The target is SPARC-related modular calcium-binding protein 1.

Target sequence: MKKKARCAAQRALMLEKGDQMGLFVPSCKEDGSYDVVQCHDSTGYCWCVDDDGKPVRGSSKLNEQPNCTEIGKSRS

Starting antibody Fv, numbered sequentially along each chain: VH: EVQLVESGGGLVQPGGSLRLSCATSGFSFSKSEMSWVRQPPGKALEWLGFIRSKSNGETTEYSASVKGRFSISRDNSQSILYLQMNTLRAEDSATYYCARLDGDKSSPDYWGQGTSVTVSS VL: DIVMTQSPSSLAVSAGEKVTMSCKSSQSIYLFAEGSNVLAWYQQKPGQSPKLLIYWDSKRESGVPDRFTGSGSGTDFTLTINGVQAEDLAVYYCKQHFGGITFGGGTKLELK

All structures and changes in binding described here are predicted by a computational model, not measured.

## Round 1: Light-chain F32Y/F98L

F32Y adds a hydroxyl in CDR-L1, and F98L removes an aromatic ring from CDR-L3. The starting design, our first baseline, cannot be placed reliably on the target, so neither phenylalanine has known partners. The result is a predicted loss. The variant's position is equally uncertain, leaving no contacts to explain why.

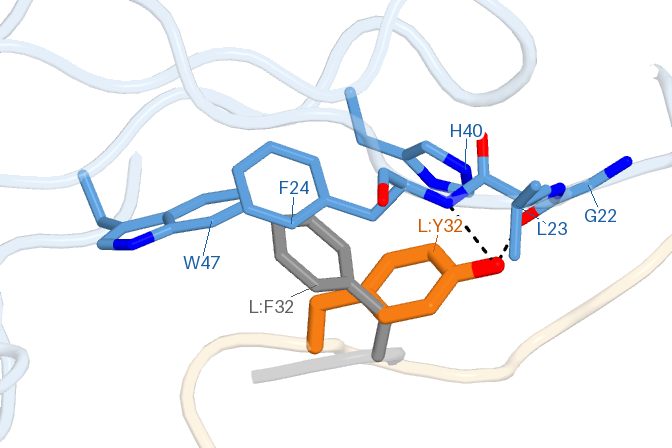
Light-chain F32Y with target F24, H40 and W47, showing the old side chain in gray, the new in orange and target residues in blue. The close-ups each come from a single predicted structure, whose polar contacts are dashed; the description keeps to bonds found in a majority of the models.

## Round 2: Heavy-chain F50E/D104E/S106Y

F50E puts an acid in CDR-H2, while D104E and S106Y enlarge two CDR-H3 residues. None of the originals has an assignable contact. This variant is a poorer predicted binder. It too lacks a dependable binding mode, and the baseline stays.

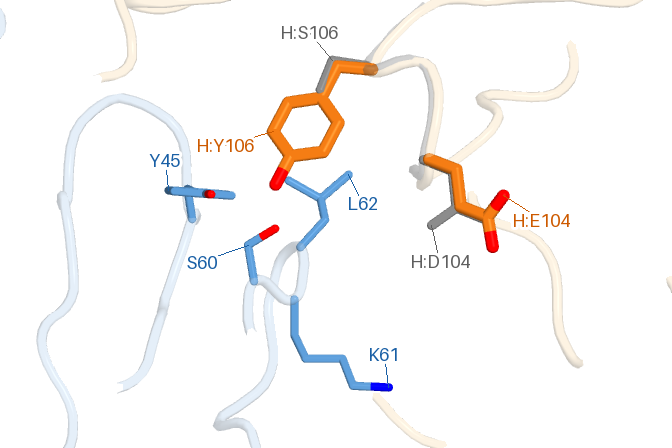
Heavy-chain D104E/S106Y with target Y45, S60, K61 and L62.

## Round 3: Light-chain L31H/A33P

Two CDR-L1 residues, with no established partners, become histidine and proline. The pair brings a predicted gain and becomes the baseline.

A defined interface now appears. Light-chain H31 lies against target Y45 and W47 and hydrogen-bonds to S60, while light-chain P33 rests on target W47 and P55. Histidine offers both a flat face for aromatic neighbors and nitrogens for hydrogen bonding. Proline offers a compact nonpolar ring and may stiffen the loop. Either replacement, or both, could be responsible.

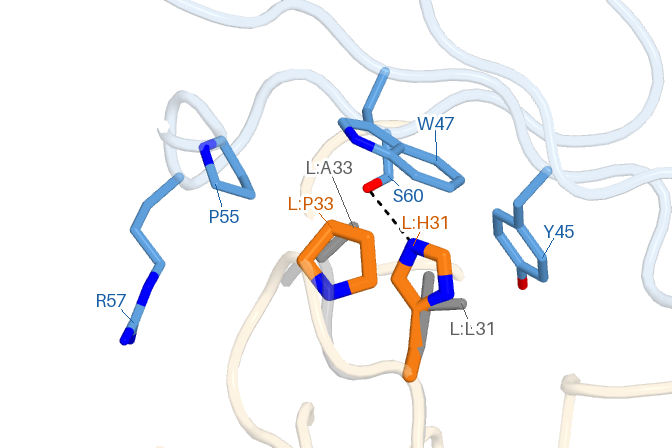
Light-chain L31H/A33P with target Y45, W47, P55 and S60.

## Round 4: Light-chain H31R/V38I

H31R replaces the ring that meets target Y45, W47 and S60. V38I lengthens a CDR-L1 residue that only grazes target Y45. A large predicted loss follows, and the model can no longer place the antibody reliably. Arginine may be too long and flexible for the histidine's site, although isoleucine could also crowd the tyrosine.

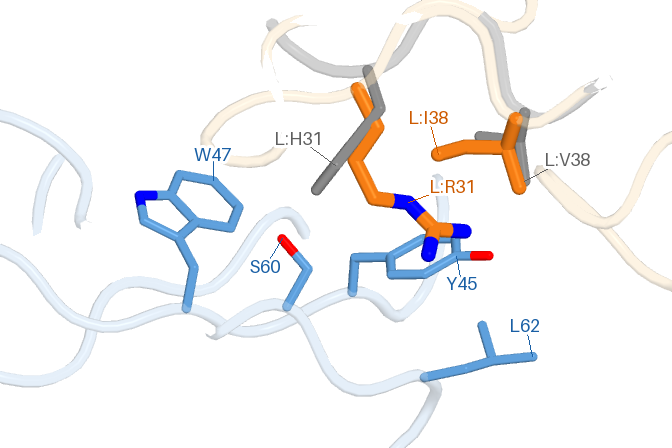
Light-chain H31R/V38I with target Y45, W47 and S60.

## Round 5: Heavy-chain R52H, light-chain H31W/F98H

Heavy-chain R52, in CDR-H2, brushes target N63. Light-chain H31 sits against target Y45 and W47, and light-chain F98 against target T43. The triple replacement is a much poorer predicted binder, with no trustworthy orientation. Tryptophan keeps a ring and a hydrogen-bond donor, but may be too bulky to use them as histidine does. The other two changes could also contribute.

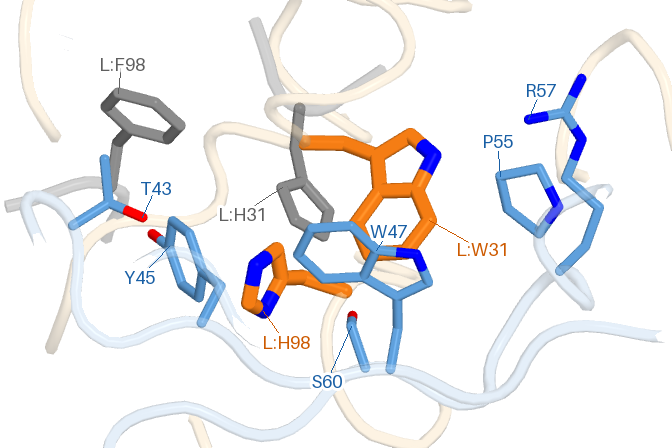
Light-chain H31W/F98H with target T43, Y45, W47 and S60.

## Round 6: Heavy-chain R52L, light-chain P33L

Leucine replaces both the arginine at the edge of target N63 and the proline against target W47 and P55. The predicted loss is large, and the binding mode becomes uncertain. Leucine preserves proline's nonpolar character but not its shape or backbone restraint, which may matter more. The removal of arginine's charge is another possible cause.

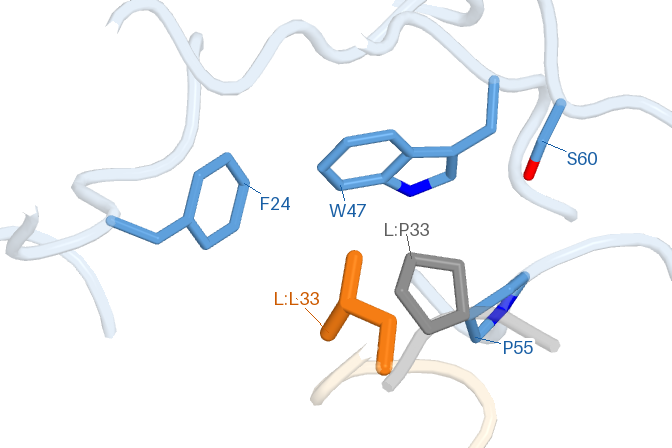
Light-chain P33L with target W47 and P55.

## Round 7: Light-chain H31N/F32Y

H31N exchanges the ring beside target Y45, W47 and S60 for an amide. F32Y modifies a residue nestled against target F24 and W47. Together they make a far poorer predicted binder whose contacts cannot be resolved. Asparagine can hydrogen-bond but offers less surface to aromatic neighbors, and tyrosine's hydroxyl may be unwelcome in a nonpolar patch.

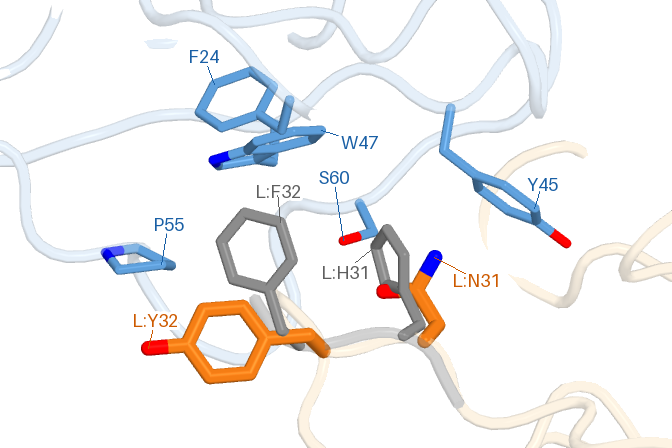
Light-chain H31N/F32Y with target F24, Y45, W47 and S60.

## Round 8: Heavy-chain D104F, light-chain P33K

Heavy-chain D104 makes glancing contact with target K61, and light-chain P33 covers target W47 and P55. Replacing them gives a large predicted loss and no dependable complex. Plausibly, phenylalanine forfeits an attraction to the target's lysine, while the new lysine brings charge and flexibility to a site that suits a rigid, nonpolar ring.

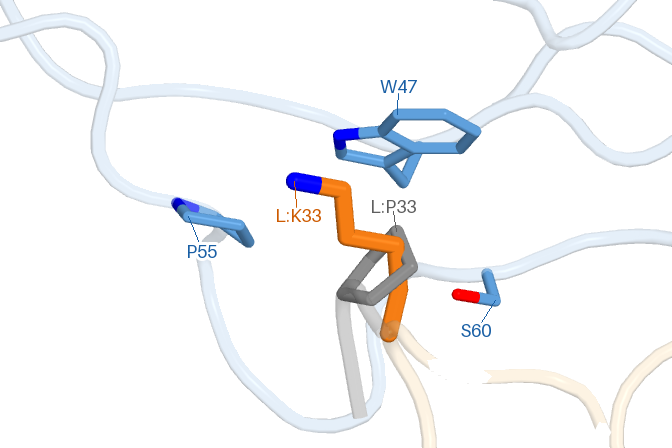
Light-chain P33K with target W47, P55 and S60.

## Round 9: Heavy-chain N56D, light-chain H31F

N56D charges a CDR-H2 residue that touches target E64. H31F removes the nitrogens from the ring that contacts target Y45, W47 and S60. The variant is a much poorer predicted binder and cannot be positioned with confidence. Each replacement has a likely cost: aspartate may repel the glutamate, and phenylalanine cannot hydrogen-bond to the serine.

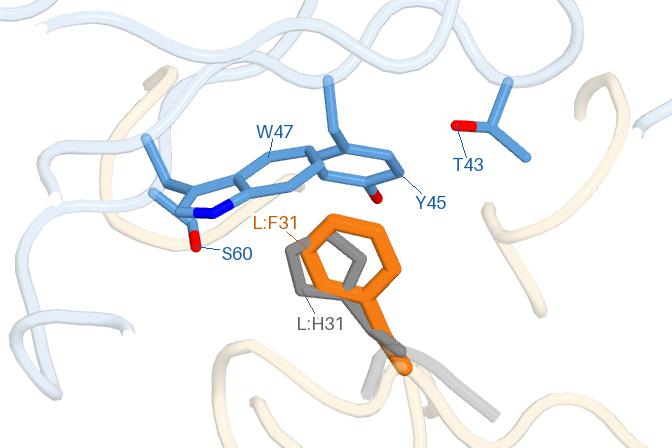
Light-chain H31F with target Y45, W47 and S60.

## Round 10: Heavy-chain R52F/N56I

Two polar CDR-H2 residues become hydrophobic, R52 just reaching target N63 and N56 lying against target E64. The outcome is a large predicted loss. No reliable interface remains to inspect, but this stretch of the target is polar, and neither new side chain can supply conventional hydrogen bonds.

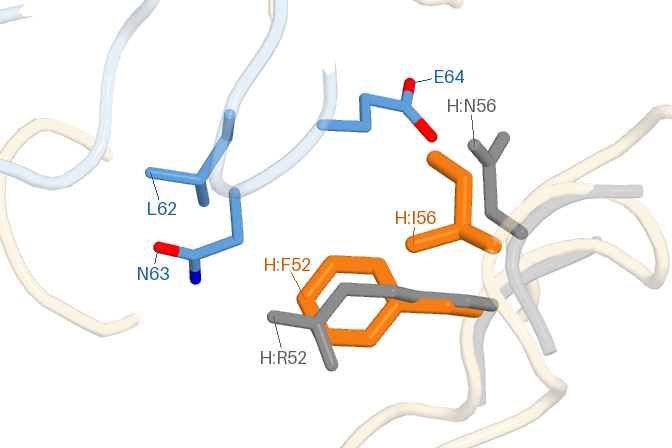
Heavy-chain R52F/N56I with target L62, N63 and E64.

## Round 11: Heavy-chain R52N, light-chain P33N

Asparagine replaces the arginine near target N63 and the proline on target W47 and P55. This pair is a far poorer predicted binder, and its placement is unresolved. Keeping heavy-chain position 52 polar is not enough here, perhaps because reach or charge matters, or because the loss of proline dominates.

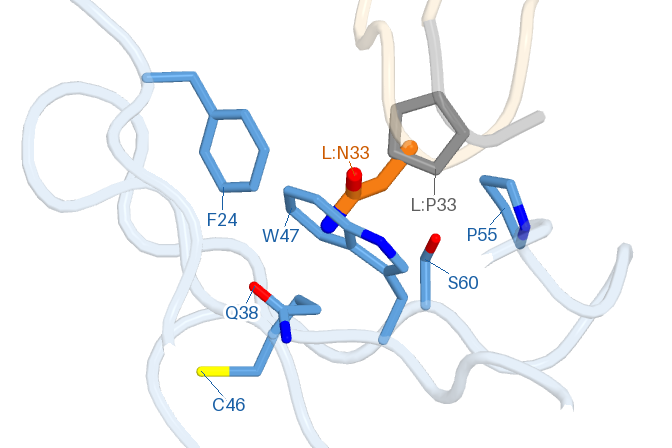
Light-chain P33N with target F24, W47 and P55.

## Round 12: Heavy-chain N56Y, light-chain H97S

Heavy-chain N56 touches target E64, while light-chain H97, in CDR-L3, hydrogen-bonds through its backbone to target Y45. The two replacements deliver a large predicted gain and are carried into the new baseline.

Heavy-chain Y56 keeps the contact with target E64 and adds a hydrogen bond to the backbone of Q65. Light-chain S97 retains the backbone bond to target Y45. Other heavy-chain residues engage too: E33 meets target E64, F50 meets target N63, and R52 hydrogen-bonds to the N63 backbone. Tyrosine's reach may secure this loop, or the smaller serine may let the chains settle closer to the target. Their contributions cannot be separated.

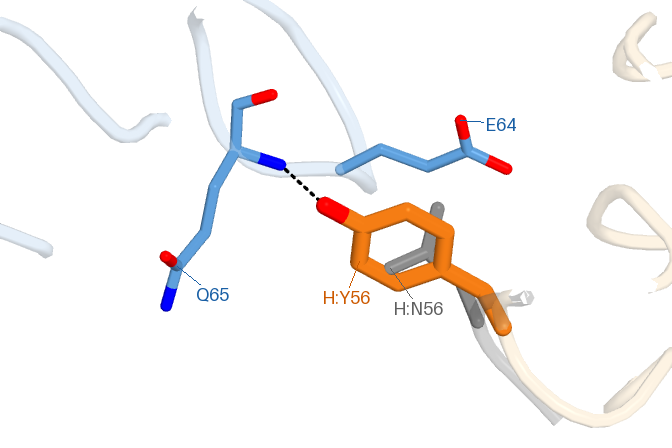
Heavy-chain N56Y with target E64 and Q65.

## Round 13: Light-chain H31Y/E34N

H31Y enlarges the ring beside target Y45, W47 and S60. E34N shortens and neutralizes a CDR-L1 glutamate that lies along target R57, G58 and S60, hydrogen-bonding to the backbone of G58 through S60 and to the S60 side chain. The predicted loss is large, leaving the orientation uncertain. Asparagine probably cannot span that network, and tyrosine may not reproduce histidine's geometry.

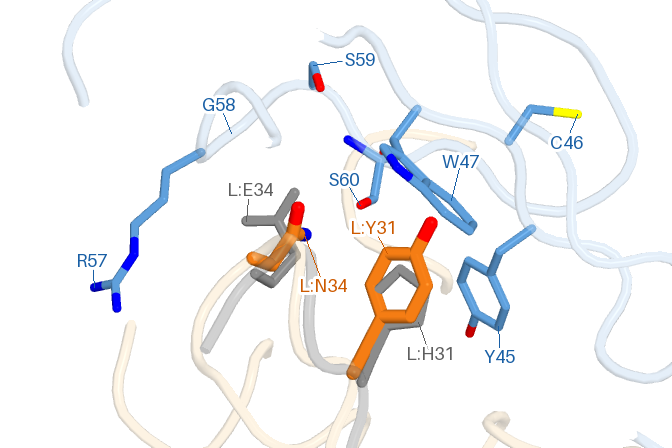
Light-chain H31Y/E34N with target Y45, W47 and R57 through S60.

## Round 14: Heavy-chain R52S, light-chain P33S

Serine replaces heavy-chain R52, now bonded to the target N63 backbone, and light-chain P33, which contacts target W47 and P55. The result is a much poorer predicted binder with no clear binding mode. Serine is probably too short for the arginine's bond and lacks the proline's nonpolar surface.

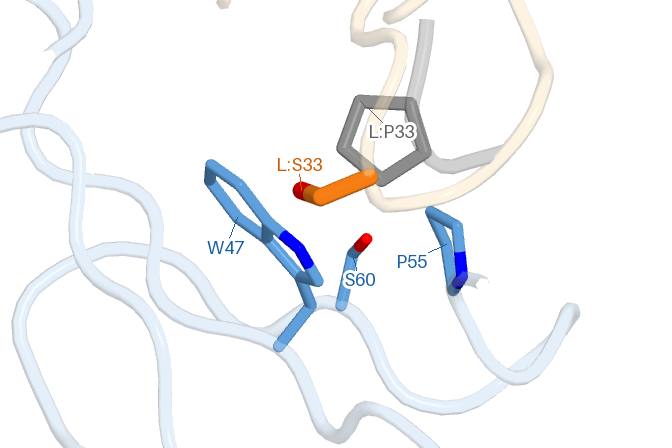
Light-chain P33S with target W47, P55 and S60.

## Round 15: Heavy-chain F50P/Y56W/S106K

Heavy-chain F50 touches target N63, and heavy-chain Y56 engages target E64 and Q65. Heavy-chain S106 sits against target Y45 and L62, hydrogen-bonding to the tyrosine. Changing all three produces a large predicted loss and an unreliable complex. Proline may distort the backbone, tryptophan lacks tyrosine's hydroxyl, and lysine may be too long for the space that serine occupies.

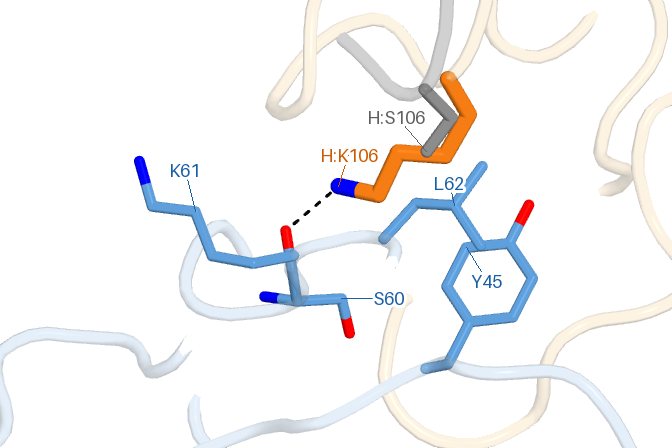
Heavy-chain S106K with target Y45, K61 and L62.

## Round 16: Heavy-chain F50Y/G103N, light-chain P33G

Heavy-chain F50 contacts target N63, and heavy-chain G103, in CDR-H3, shares a backbone hydrogen bond with target L62. Light-chain P33 rests on target W47 and P55. The combination is a far poorer predicted binder.

This time the contacts can be read. Heavy-chain Y50 adds a hydrogen bond to target N63. Heavy-chain N103 keeps the backbone pairing, bonds further to target L62 and touches E64, while heavy-chain D104 forms a salt bridge with target K61. However, light-chain G33 only skims the target, heavy-chain E33 and S53 lose interactions with target E64, and heavy-chain R52 loses its bond to target N63. These losses, perhaps with a looser CDR-L1, apparently outweigh the new bonds.

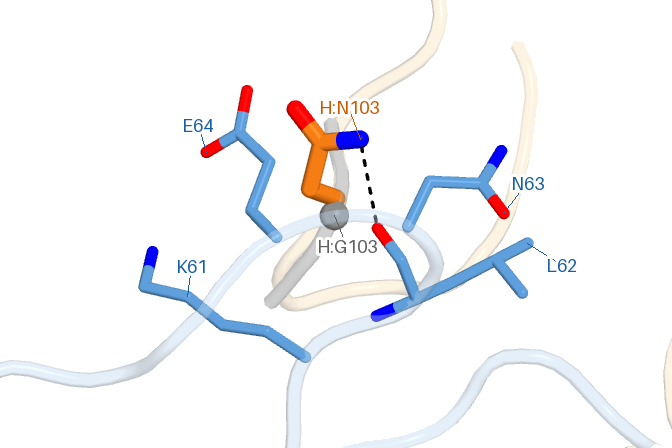
Heavy-chain G103N with target K61, L62, N63 and E64.

## Round 17: Heavy-chain E33L, light-chain E34N

Heavy-chain E33, in CDR-H1, hydrogen-bonds to target N63 but lies close to the like charge of target E64. Light-chain E34 grips the target loop from R57 to S60. Replacing both acids leads to a large predicted loss.

Heavy-chain L33 still touches target N63 and E64, without the repulsion or the hydrogen bond. Light-chain N34 bonds to target R57 and G58 but no longer reaches S59 or S60. Heavy-chain R52 gains a bond to target N63 and heavy-chain D104 bridges to target K61, while heavy-chain S53 lets go of target E64. The glutamates' hydrogen bonds seem to be worth more than the relief of repulsion.

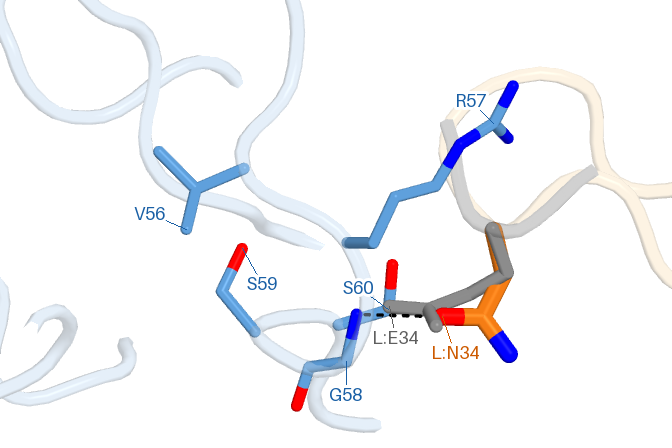
Light-chain E34N with target R57, G58, S59 and S60.

## Round 18: Heavy-chain G103S/S106A, light-chain V38T

Heavy-chain G103 pairs with the target L62 backbone. Heavy-chain S106 contacts target Y45 and L62 and hydrogen-bonds to Y45, which light-chain V38 also touches. The variant is a better predicted binder and becomes the baseline.

Heavy-chain S103 preserves the backbone pairing and adds contact and a hydrogen bond with target E64. Heavy-chain A106 gives up its hydrogen bond but stays against target Y45 and L62. Light-chain T38 still touches target Y45, which gains a bond from light-chain S97. Small side chains may allow this exchange of partners without crowding, though no single replacement can be credited. Heavy-chain S53 releases target E64 and heavy-chain D104 bridges to target K61, but both also occur in poorer predicted binders and cannot alone explain the gain.

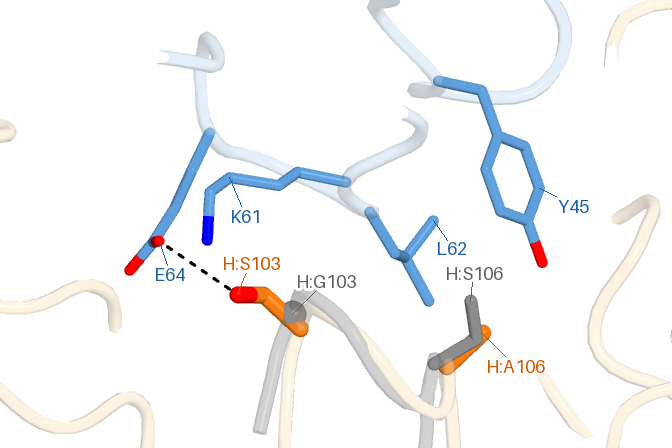
Heavy-chain G103S/S106A with target Y45, K61, L62 and E64.

## What the target asks of a binder

The best design comes from round 18 and carries heavy-chain N56Y/G103S/S106A and light-chain L31H/A33P/V38T/H97S. It is a far better predicted binder than the starting design, with a confidently modelled interface.

Final sequence: VH: EVQLVESGGGLVQPGGSLRLSCATSGFSFSKSEMSWVRQPPGKALEWLGFIRSKSYGETTEYSASVKGRFSISRDNSQSILYLQMNTLRAEDSATYYCARLDSDKASPDYWGQGTSVTVSS VL: DIVMTQSPSSLAVSAGEKVTMSCKSSQSIYHFPEGSNTLAWYQQKPGQSPKLLIYWDSKRESGVPDRFTGSGSGTDFTLTINGVQAEDLAVYYCKQSFGGITFGGGTKLELK

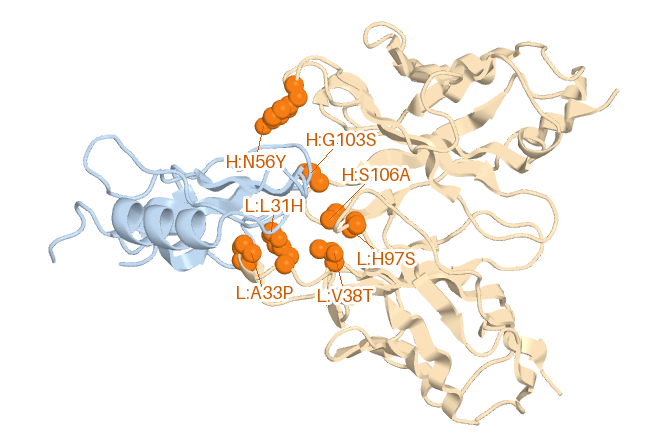
The final complex, with the target in pale blue, the binder in pale orange and side chains that differ from the start as orange spheres.

The predictions favor rings against the target's aromatic surface. Light-chain H31 meets target Y45 and W47 while bonding to S60, and light-chain F32 and P33 cover target W47 and P55, with the phenylalanine also reaching F24. Light-chain W56 adds contact with target Y45 and S60, and light-chain F98 with target T43. Small residues complete the surroundings of target Y45: heavy-chain A106 and light-chain T38 and S97.

Along the target loop from R57 to Q65, the predictions favor hydrogen bonds, many of them to the backbone. Light-chain E34 has the reach to engage target G58 through S60. Heavy-chain S103 bonds to target L62 and E64, heavy-chain D104 offsets the charge of target K61, heavy-chain E33 and F50 meet target N63, and heavy-chain Y56 extends to target Q65.

The predictions argue against replacing light-chain H31, P33 or E34 or heavy-chain R52, against bulky residues at heavy-chain position 106, and against trading polar side chains for purely hydrophobic ones near target N63 and E64. Because every round changes several residues, these preferences are inferred from combinations and are not established for any one position.